The target is the RusA family crossover junction endodeoxyribonuclease from Clostridioides mangenotii.

Target sequence: MLKVEFTIPGECVSKDRPRFDNGHARTTGKTRYFEQSIKYLYGKRHYFEGLIKVSIHIYSKKPKKPSYLRPTKKDIDNMVKAVLDGLNGKAFKDDRYICELHASKHYAEEARTVVVIEDL

Starting nanobody, numbered sequentially along the chain: EVQLLESGGGLVQPGGSLRLSCAASGFPFSVFAMSWVRQAPGKGPEWVSGIFFDGRETYYADSVQGRFTISRDNSKNTLYLQMNSLRAEDTAVYYCARPPLFVASDDLFRGNYDSRGQGTLVTVSS

Structure prediction before any mutation:
């Protein structure tokens, strides 16, 4: 019954359209760097070997004149995918073992993403 | 401790070429994007070029596009800048710089750096 919580600083990246290189689809450099940075940040934290629940809470800086109470510029599924791809193979073997996924996006004074991973 | 040591600067004639190196230690070099920044006498710092952690994407300031080539060898923890067709206005101290992780803006290579070296002087003069 382990639970890991950690915070990714800065604005969350949304998964970009793949780029083709030599006939193969490739993740863009911005997305690859975000994912690599997550792996480095995770570091020596627990590696989950069983079924897990993942919660991802995304905080973006409030624009001067927001149209809504919460952010709408980026699709939350693409943001979640960028975070999970960064954790894949580092925090857990494969995202197929995520049986519960909770995600939210909010405005806050400081941009960050809070990630919680726990055993089921 | 992070250490970045630039070398390869010197005096060169206009139209000439020079290759700069930056030896990195004290951090996992292959995790970080890297930049070259220059500072001409009496001027503020100017971003020159940037490269992603895996070397697959490179970026250049308009003033050097087509003349300079950034590269890296992660097995040797070394960053390079090949400078061709040098001009008098390229005269500056050149710094190897490490951008911070998790910069979410287009300013990854042009923003604040969490580390830079002592620099190497390039003088382009006849």
């Amino acid at each position: 019954m382990l639970k890991v919580e950690f915070t990714i600083p800065g604005e969350c990246v949304s998964k970009d359209r793949p780029r083709f290189d030599n006939g193969h689809a490739r993740t863009t450099g911005k997305t690859r760097y975000f994912e690599q940075s997550i792996k480095y940040l995770y570091g020596k934290r627990h590696y989950f070997e069983g079924l897990i629940k993942v919660s991802i809470h995304i905080y973006s800086k409030k624009p001067k004149k927001p149209s809504y109470l919460r952010p709408t510029k980026k699709d939350i599924d693409n943001m979640v995918k960028a975070v999970l791809d960064g954790l894949n193979g580092k925090a857990f073997k494969d995202d197929r073992y995520i049986c519960e996924l909770h995600a939210s996006k909010h405005y806050a004074e400081e941009a960050r993403t809070v990630v919680v991973i726990e055993d089921l | 401790e992070v250490q970045l040591l630039e070398s390869g600067g010197g005096l060169v004639q206009p139209g000439g070429s020079l290759r700069l190196s930056c030896a990195a230690s004290g951090f996992p070099f292959s995790v970080f994007a890297m930049s070259w920044v220059r500072q001409a006498p009496g001027k503020g710092p100017e971003w020159v070029s940037g490269i992603f952690f895996d070397g697959r994407e490179t970026y250049y300031a308009d003033s050097v596009q087509g003349r300079f080539t950034i590269s890296r060898d992660n097995s040797k923890n070394t960053l390079y800048l090949q400078m061709n067709s040098l001009r008098a206005e390229d005269t500056a101290v050149y710094y190897c710089a490490r951008p911070p992780l998790f910069v979410a803006s287009d300013d990854l290579f042009r923003g604040n750096y969490d580390s830079r070296g002592q620099g190497t002087l390039v003088t382009v003069s006849s």

All structures and outcomes here are computed rather than measured, with the effect of each change inferred from how a predictive model rates the interface.

## Candidate 1: A33I and F53Y

Binder Ala33 rests against target Tyr33 and shares a backbone hydrogen bond with it, while binder Phe53 touches target Arg32, Tyr33 and Gln36. What follows from enlarging both?

Predicted binding is about the same, so the starting design remains the template. Ile33 keeps its contact without the hydrogen bond, and Tyr53 meets target Tyr33 and Gln36 but not Arg32. The added bulk seems to rearrange contacts for no net gain.

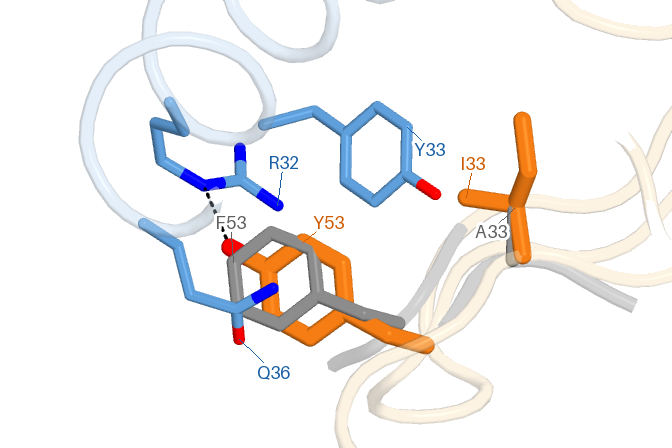
A33I and F53Y beside target Arg32, Tyr33 and Gln36, with old side chains gray, new ones orange and target residues blue. In every panel, a dashed line is a polar contact in that particular model; a bond that most other predictions lack is treated as absent in the text.

## Candidate 2: R56G and L108F

Binder Arg56 lies against the similarly charged target Arg32, and binder Leu108 touches target Tyr33. How does removing the first side chain and making the second aromatic affect the prediction?

It makes little difference to predicted binding, and the template stays. Gly56 only grazes target Arg32, Phe108 still meets target Tyr33, and binder Phe32 reaches target Tyr40. Relief from repulsion may be offset by lost packing.

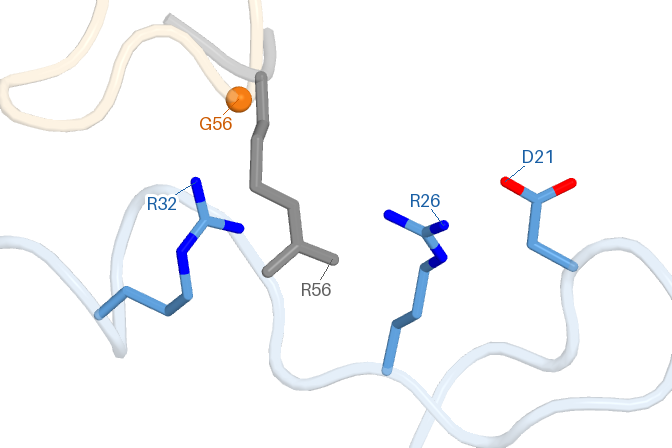
R56G with target Asp21, Arg26 and Arg32.

## Candidate 3: F52W

In the binder's CDR2, Phe52 lies across Gly29, Lys30 and Tyr33 of a target helix. What does a larger ring system do here?

The candidate is predicted to bind more tightly and becomes the template. Trp52 touches the same residues, so new partners do not explain the gain. Glycine leaves an open patch on a helix, which the broader indole may cover more fully.

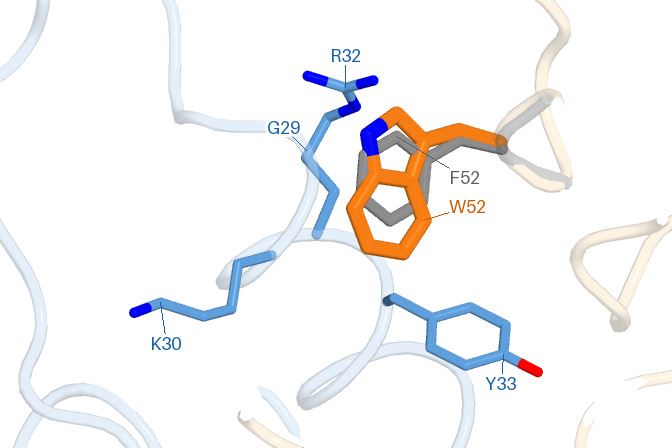
F52W with target Gly29, Lys30, Arg32 and Tyr33.

## Candidate 4: F53S and E57D

Binder Phe53 contacts target Arg32, Tyr33 and Gln36, and binder Glu57 now forms a salt bridge with that arginine. What if both side chains shrink?

Tighter binding is predicted, and both changes enter the template. Ser53 touches only target Tyr33, while Asp57 keeps the salt bridge and meets target Ala25. In CDR3, Asp106 gains a salt bridge to target Lys30, though Pro100 and Leu101 lose contacts with target Tyr33. A less bulky CDR2 may settle better against the helix, but neither change can be credited alone.

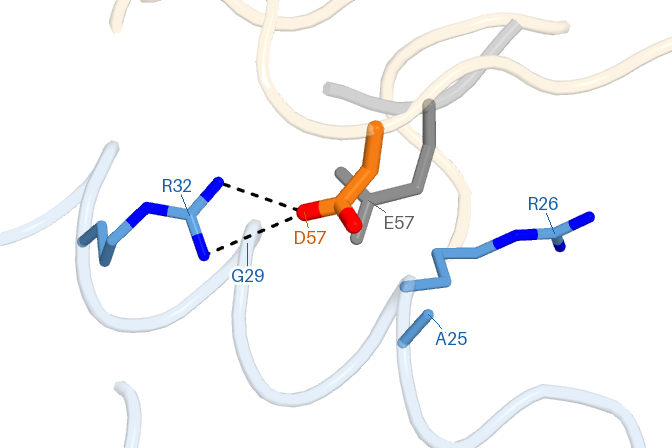
E57D with target Ala25, Arg26, Gly29 and Arg32.

## Candidate 5: V31M

Val31 in CDR1 leans on target Tyr40 and has a backbone hydrogen bond with target Gln36. How does a longer, flexible side chain fare?

This candidate is predicted to bind much more weakly and is dropped. Met31 touches both residues but lacks the hydrogen bond. Farther off, binder Val103 loses its backbone bond to target Glu11, and binder Leu108 leaves target Tyr33. The extra length may disturb the seating of the whole binder.

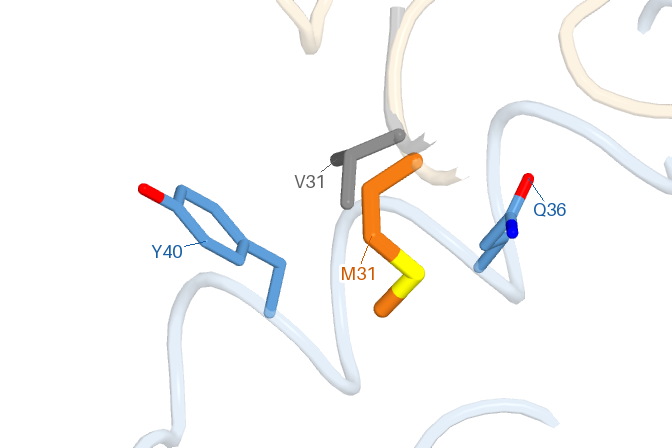
V31M with target Gln36 and Tyr40.

## Candidate 6: R56Y and S105Y

Binder Arg56 still adjoins target Arg32, whereas Ser105 in CDR3 has no consistent partner. What comes of placing tyrosine at both?

Predicted binding is far weaker, leaving the template as it is. Tyr56 packs against and hydrogen-bonds to target Arg26, and Tyr105 reaches target Lys30. However, binder Val31 and Ala33 lose their backbone bonds to target Gln36 and Tyr33. The new contacts may come at the price of displacing CDR1.

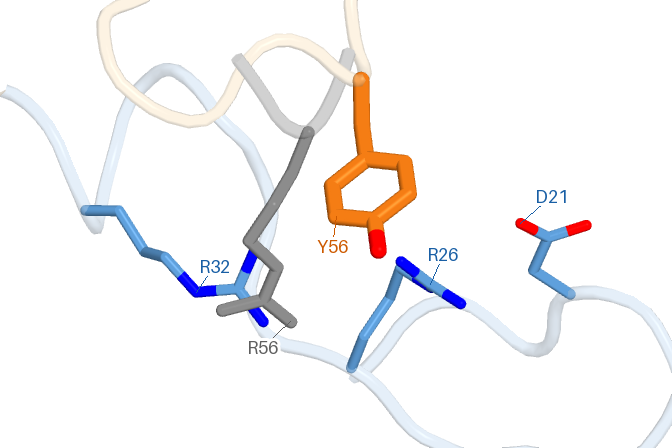
R56Y with target Asp21, Arg26 and Arg32.

## Candidate 7: A33L and V103Y

Binder Ala33 sits against target Tyr33, and binder Val103 pairs backbone to backbone with target Glu11. What happens when both grow?

The pair is rejected, as it is predicted to bind much more weakly. No reliable pose emerges, so contacts cannot explain the result. Crowding around target Tyr33 is possible, but either change could be responsible.

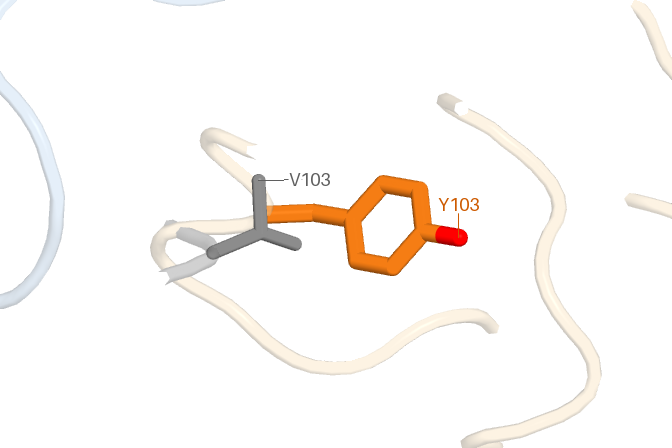
V103Y, with the candidate laid onto the template's pose and no target residue near enough to draw.

## Candidate 8: D54S and Y59R

Binder Asp54 forms a salt bridge with target Arg32, while binder Tyr59 touches target Arg26 and hydrogen-bonds to its backbone. How does the target respond to a more positive CDR2?

Much weaker binding is predicted, and the template is kept. The binder's placement is too uncertain for contacts to be read. Removing an acid and adding a base opposite target arginines is plausibly unfavorable, though the two effects cannot be separated.

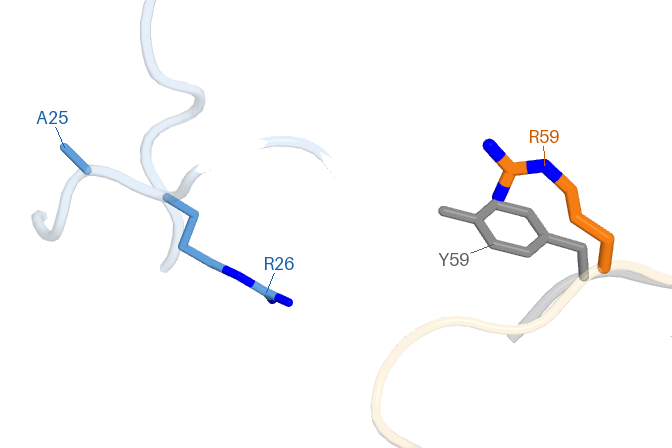
Y59R with target Ala25 and Arg26.

## Candidate 9: A33I

Binder Ala33 retains its packing and backbone bond with target Tyr33. What does isoleucine do by itself, now that the template carries Trp52, Ser53 and Asp57?

Here it is predicted to bind far more weakly, so alanine stays. Ile33 touches target Tyr33 without the hydrogen bond, and the backbone bonds of binder Val31 and Val103 also disappear. A branched side chain may wedge the partners apart. Its tolerance in candidate 1 suggests that the cost depends on the surrounding residues.

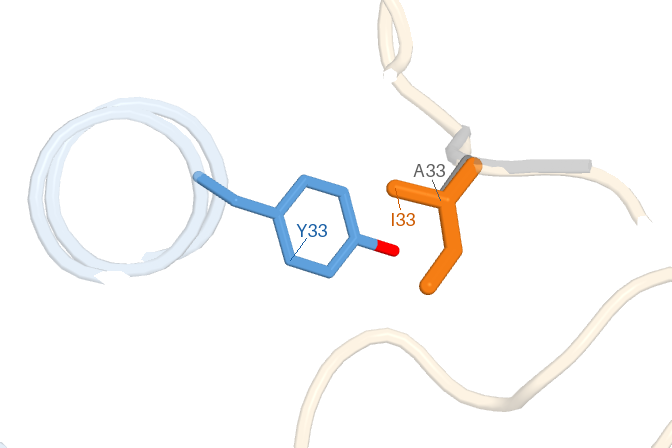
A33I with target Tyr33.

## Candidate 10: W52F and A104P

Binder Trp52 covers target Gly29, Lys30 and Tyr33, and binder Ala104 skims target Gly10 and Glu11. What results from restoring phenylalanine while stiffening CDR3 with proline?

The candidate is predicted to bind more weakly and is set aside. Phe52 keeps the same partners, Pro104 makes only glancing contacts, and binder Asp106 loses its salt bridge to target Lys30. This agrees with the preference for tryptophan in candidate 3, although proline may contribute.

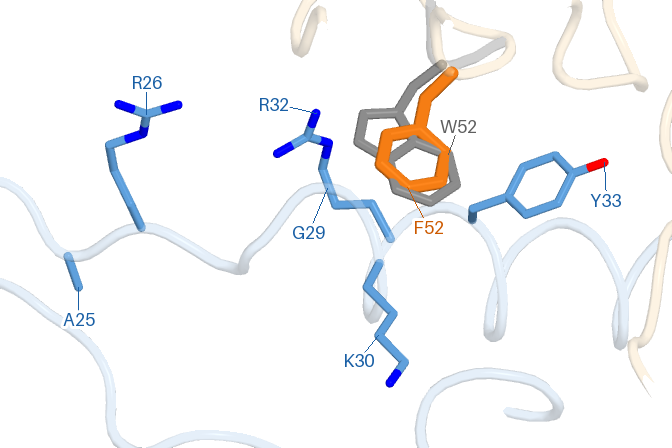
W52F with target Ala25, Arg26, Gly29, Lys30, Arg32 and Tyr33.

## Candidate 11: P99Q and V103F

In CDR3, Pro99 has no lasting target contact, and Val103 engages target Glu11 through its backbone. What is the effect of replacing the proline and adding a ring at 103?

Together the changes are predicted to make the nanobody bind more tightly, and both join the template. Phe103 preserves the backbone bond and reaches target Tyr33, which Gln99 only brushes. Binder Pro100 and Leu101 gain backbone bonds to target Tyr33 and Ser37, and binder Leu108 trades target Tyr33 for Lys30. Aromatic packing, a freer backbone or both may help the loop fit.

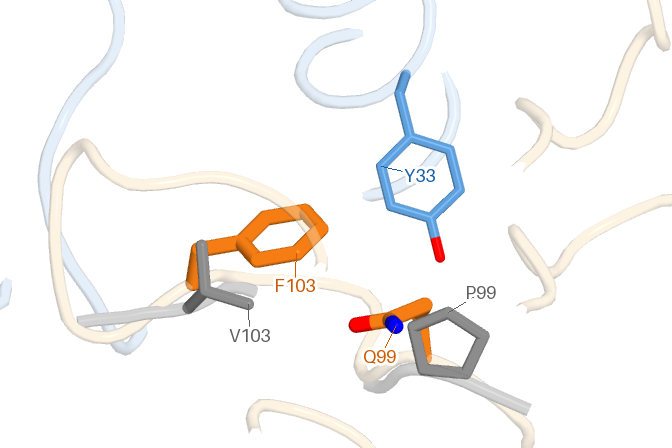
P99Q and V103F with target Tyr33.

## Candidate 12: D54I and F102V

Binder Asp54 pairs with target Arg32, and binder Phe102 nestles among target Ile8, Pro9, Phe34, Ser37, Ile38 and Leu41. How do branched aliphatic residues compare?

They are predicted to bind much more weakly and are not kept. Ile54 touches the arginine but cannot form a salt bridge, and Val102 reaches only target Pro9. Binder Phe103 picks up target Val13 and Lys30, apparently too little to make up for a lost charge pair and a largely vacated hydrophobic pocket.

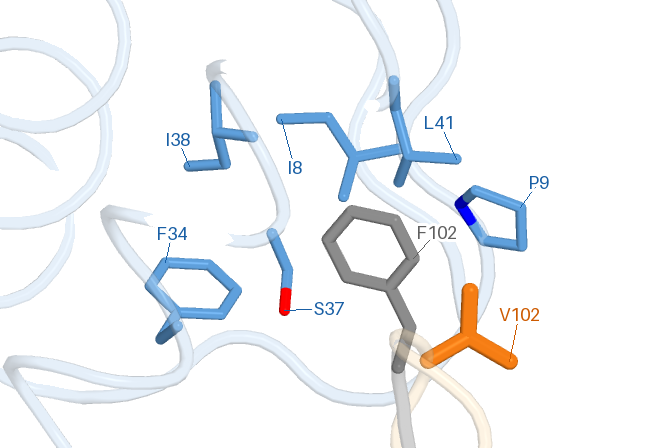
F102V with target Ile8, Pro9, Phe34, Ser37, Ile38 and Leu41.

## Candidate 13: R56G

Binder Arg56 continues to hold a positive charge against target Arg32. What happens when its removal is the only change?

Predicted binding is essentially unchanged, and the template keeps arginine. Gly56 hardly reaches target Arg32. As in candidate 2, packing and repulsion may cancel, or both may be minor.

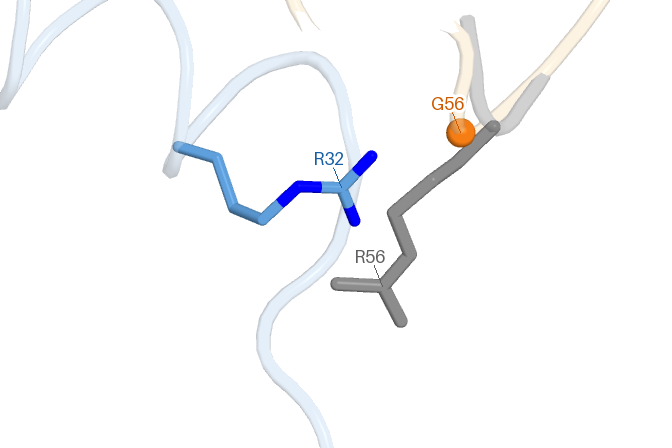
R56G with target Arg32.

## Candidate 14: P100L

Binder Pro100 shares a backbone hydrogen bond with target Tyr33. Does swapping its ring for leucine matter?

The candidate is predicted to bind about as tightly as the template, which stays. Leu100 makes the same bond, suggesting that this contact does not require proline. The salt bridge from binder Asp106 to target Lys30 disappears without evident cost.

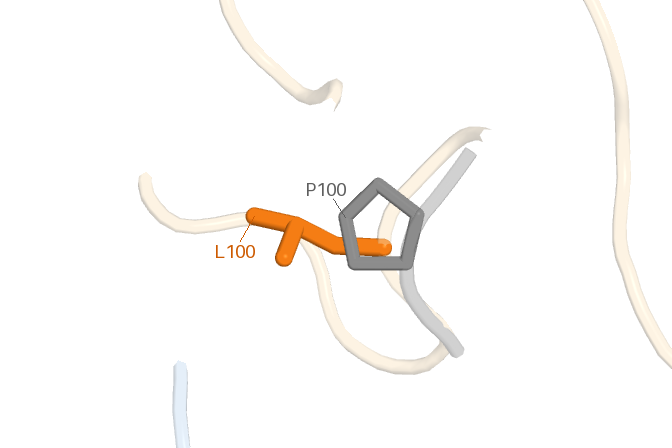
P100L, with no target residue near enough to draw.

## Candidate 15: L101I and A104Y

Binder Leu101 lies on target Ser37 and Tyr40, with a backbone bond to the serine, and binder Ala104 lightly touches target Gly10 and Glu11. What follows from moving the branch at 101 and enlarging 104?

Binding is predicted to be far weaker, so neither change is adopted. Ile101 keeps the bond and packs against target Tyr40 and Leu41, while Tyr104 meets target Gly10. Binder Phe103 gains contacts, but its neighbor Phe102 loses target Ile8, Phe34 and Ser37. One or both changes probably lift that ring partly out of its pocket.

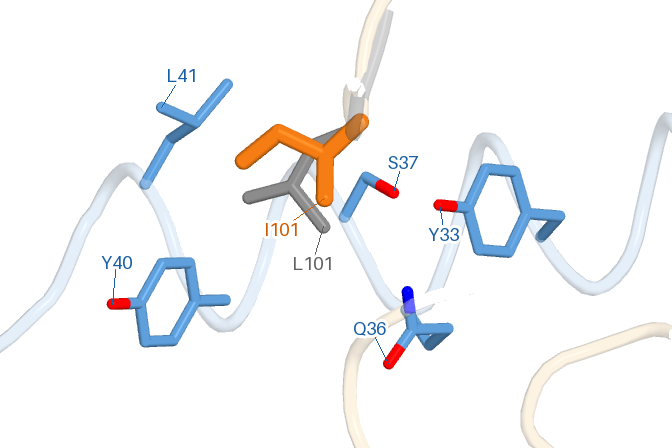
L101I with target Tyr33, Gln36, Ser37, Tyr40 and Leu41.

## Candidate 16: P28I and F102T

Pro28 in CDR1 rests on target Tyr40, and binder Phe102 fills the pocket between a target strand and helix. How do isoleucine and threonine fare in their places?

This version is predicted to bind more weakly, and the template holds. Ile28 scarcely meets the tyrosine, and Thr102 contacts only target Pro9. A small polar residue seems a poor match for the pocket, despite gains elsewhere such as binder Leu101 reaching target Leu41. The change at 28 may share the cost.

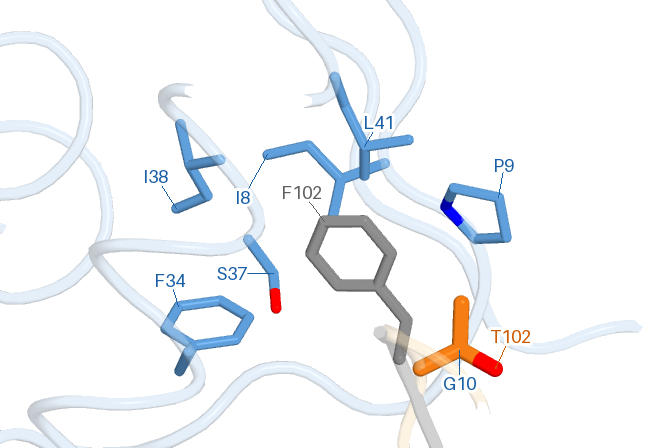
F102T with target Ile8, Pro9, Gly10, Phe34, Ser37, Ile38 and Leu41.

## Candidate 17: F32T and D57S

Binder Phe32 just grazes target Tyr33, while binder Asp57 forms a salt bridge with target Arg32. What if both become small and neutral?

The prediction is for much weaker binding, and the changes are discarded. Neither new residue keeps a steady contact, and the nanobody shifts: its Trp52 reaches target Gln36, Ser37 and Tyr40, while its Pro28 and Val31 leave that tyrosine. The salt bridge may help fix the binder's position along the helix, and Phe32 may support the shape of CDR1.

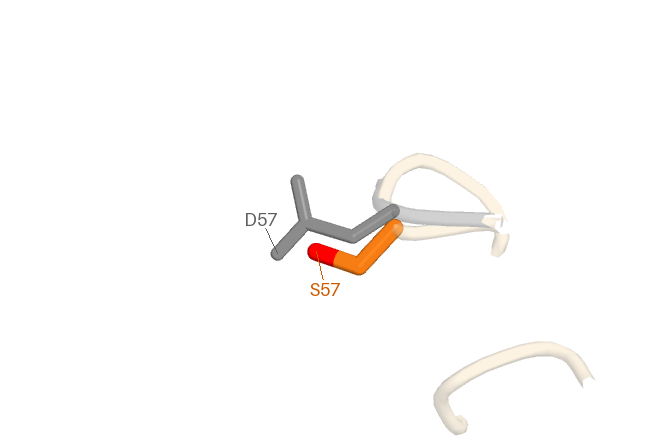
D57S, with the template laid onto the candidate's pose and no target residue near enough to draw.

## Candidate 18: Y59K and S105K

Binder Tyr59 now makes only slight contact with target Arg26, as does binder Ser105 with target Glu11. What do lysines do at these sites?

Predicted binding stays about level, and the template is retained. Lys59 has no steady partner, Lys105 merely brushes the glutamate, and binder Ser53 gains a hydrogen bond to target Gln36. Both charges probably remain exposed to solvent at the rim.

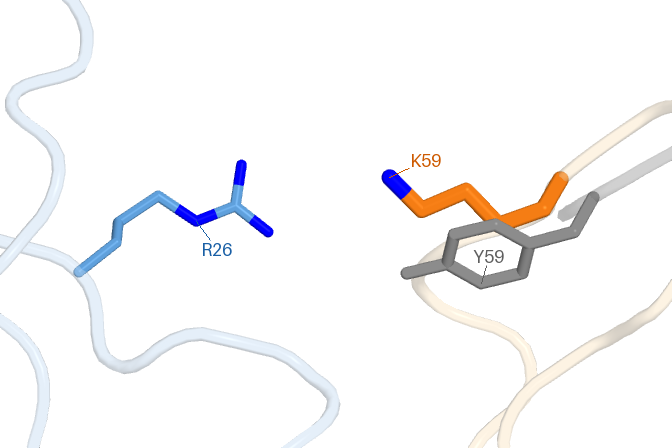
Y59K with target Arg26.

## What the predictions favor

The best design is candidate 11, which carries F52W, F53S, E57D, P99Q and V103F and is predicted to bind much more tightly than the starting nanobody.

Final sequence: EVQLLESGGGLVQPGGSLRLSCAASGFPFSVFAMSWVRQAPGKGPEWVSGIWSDGRDTYYADSVQGRFTISRDNSKNTLYLQMNSLRAEDTAVYYCARQPLFFASDDLFRGNYDSRGQGTLVTVSS

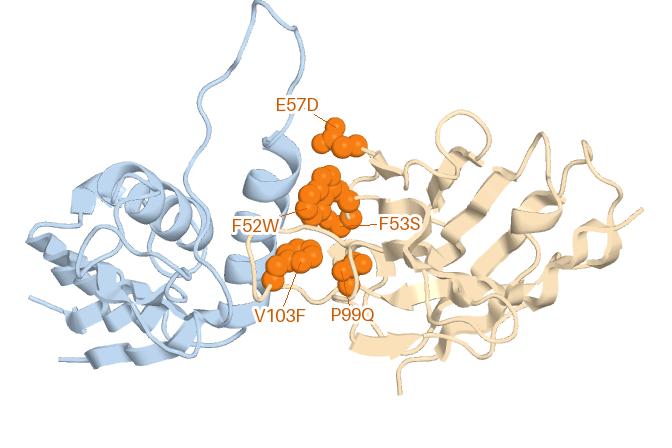
The whole final complex, with the target pale blue, the binder pale orange and side chains that differ from the start as orange spheres.

The predictions favor aromatic anchors along the target helix that bears Tyr33. Binder Trp52 covers target Gly29, Lys30 and Tyr33, and is the only gain traced to a single change. Binder Phe102 fills the hydrophobic pocket between helix and strand. Binder Phe103, favored together with Gln99, adds a ring against target Tyr33 while its backbone pairs with target Glu11.

Around these anchors, the favored binder has acids at 54 and 57 facing target Arg32, with a small Ser53 that arrives alongside Asp57. Its compact Val31 and Ala33 allow backbone hydrogen bonds to the helix, and its Pro28, Val31 and Leu101 offer nonpolar surfaces to target Tyr40.

Glycine at binder position 56, leucine at 100 and paired lysines at 59 and 105 are tolerated without predicted gain. The predictions argue against enlarging 31 or 33 in this design. With less certainty, because the changes come in pairs, they also disfavor shrinking Phe102, removing either acid, and adding bulky residues at the rim that win new contacts while unseating CDR1 or the ring in the pocket.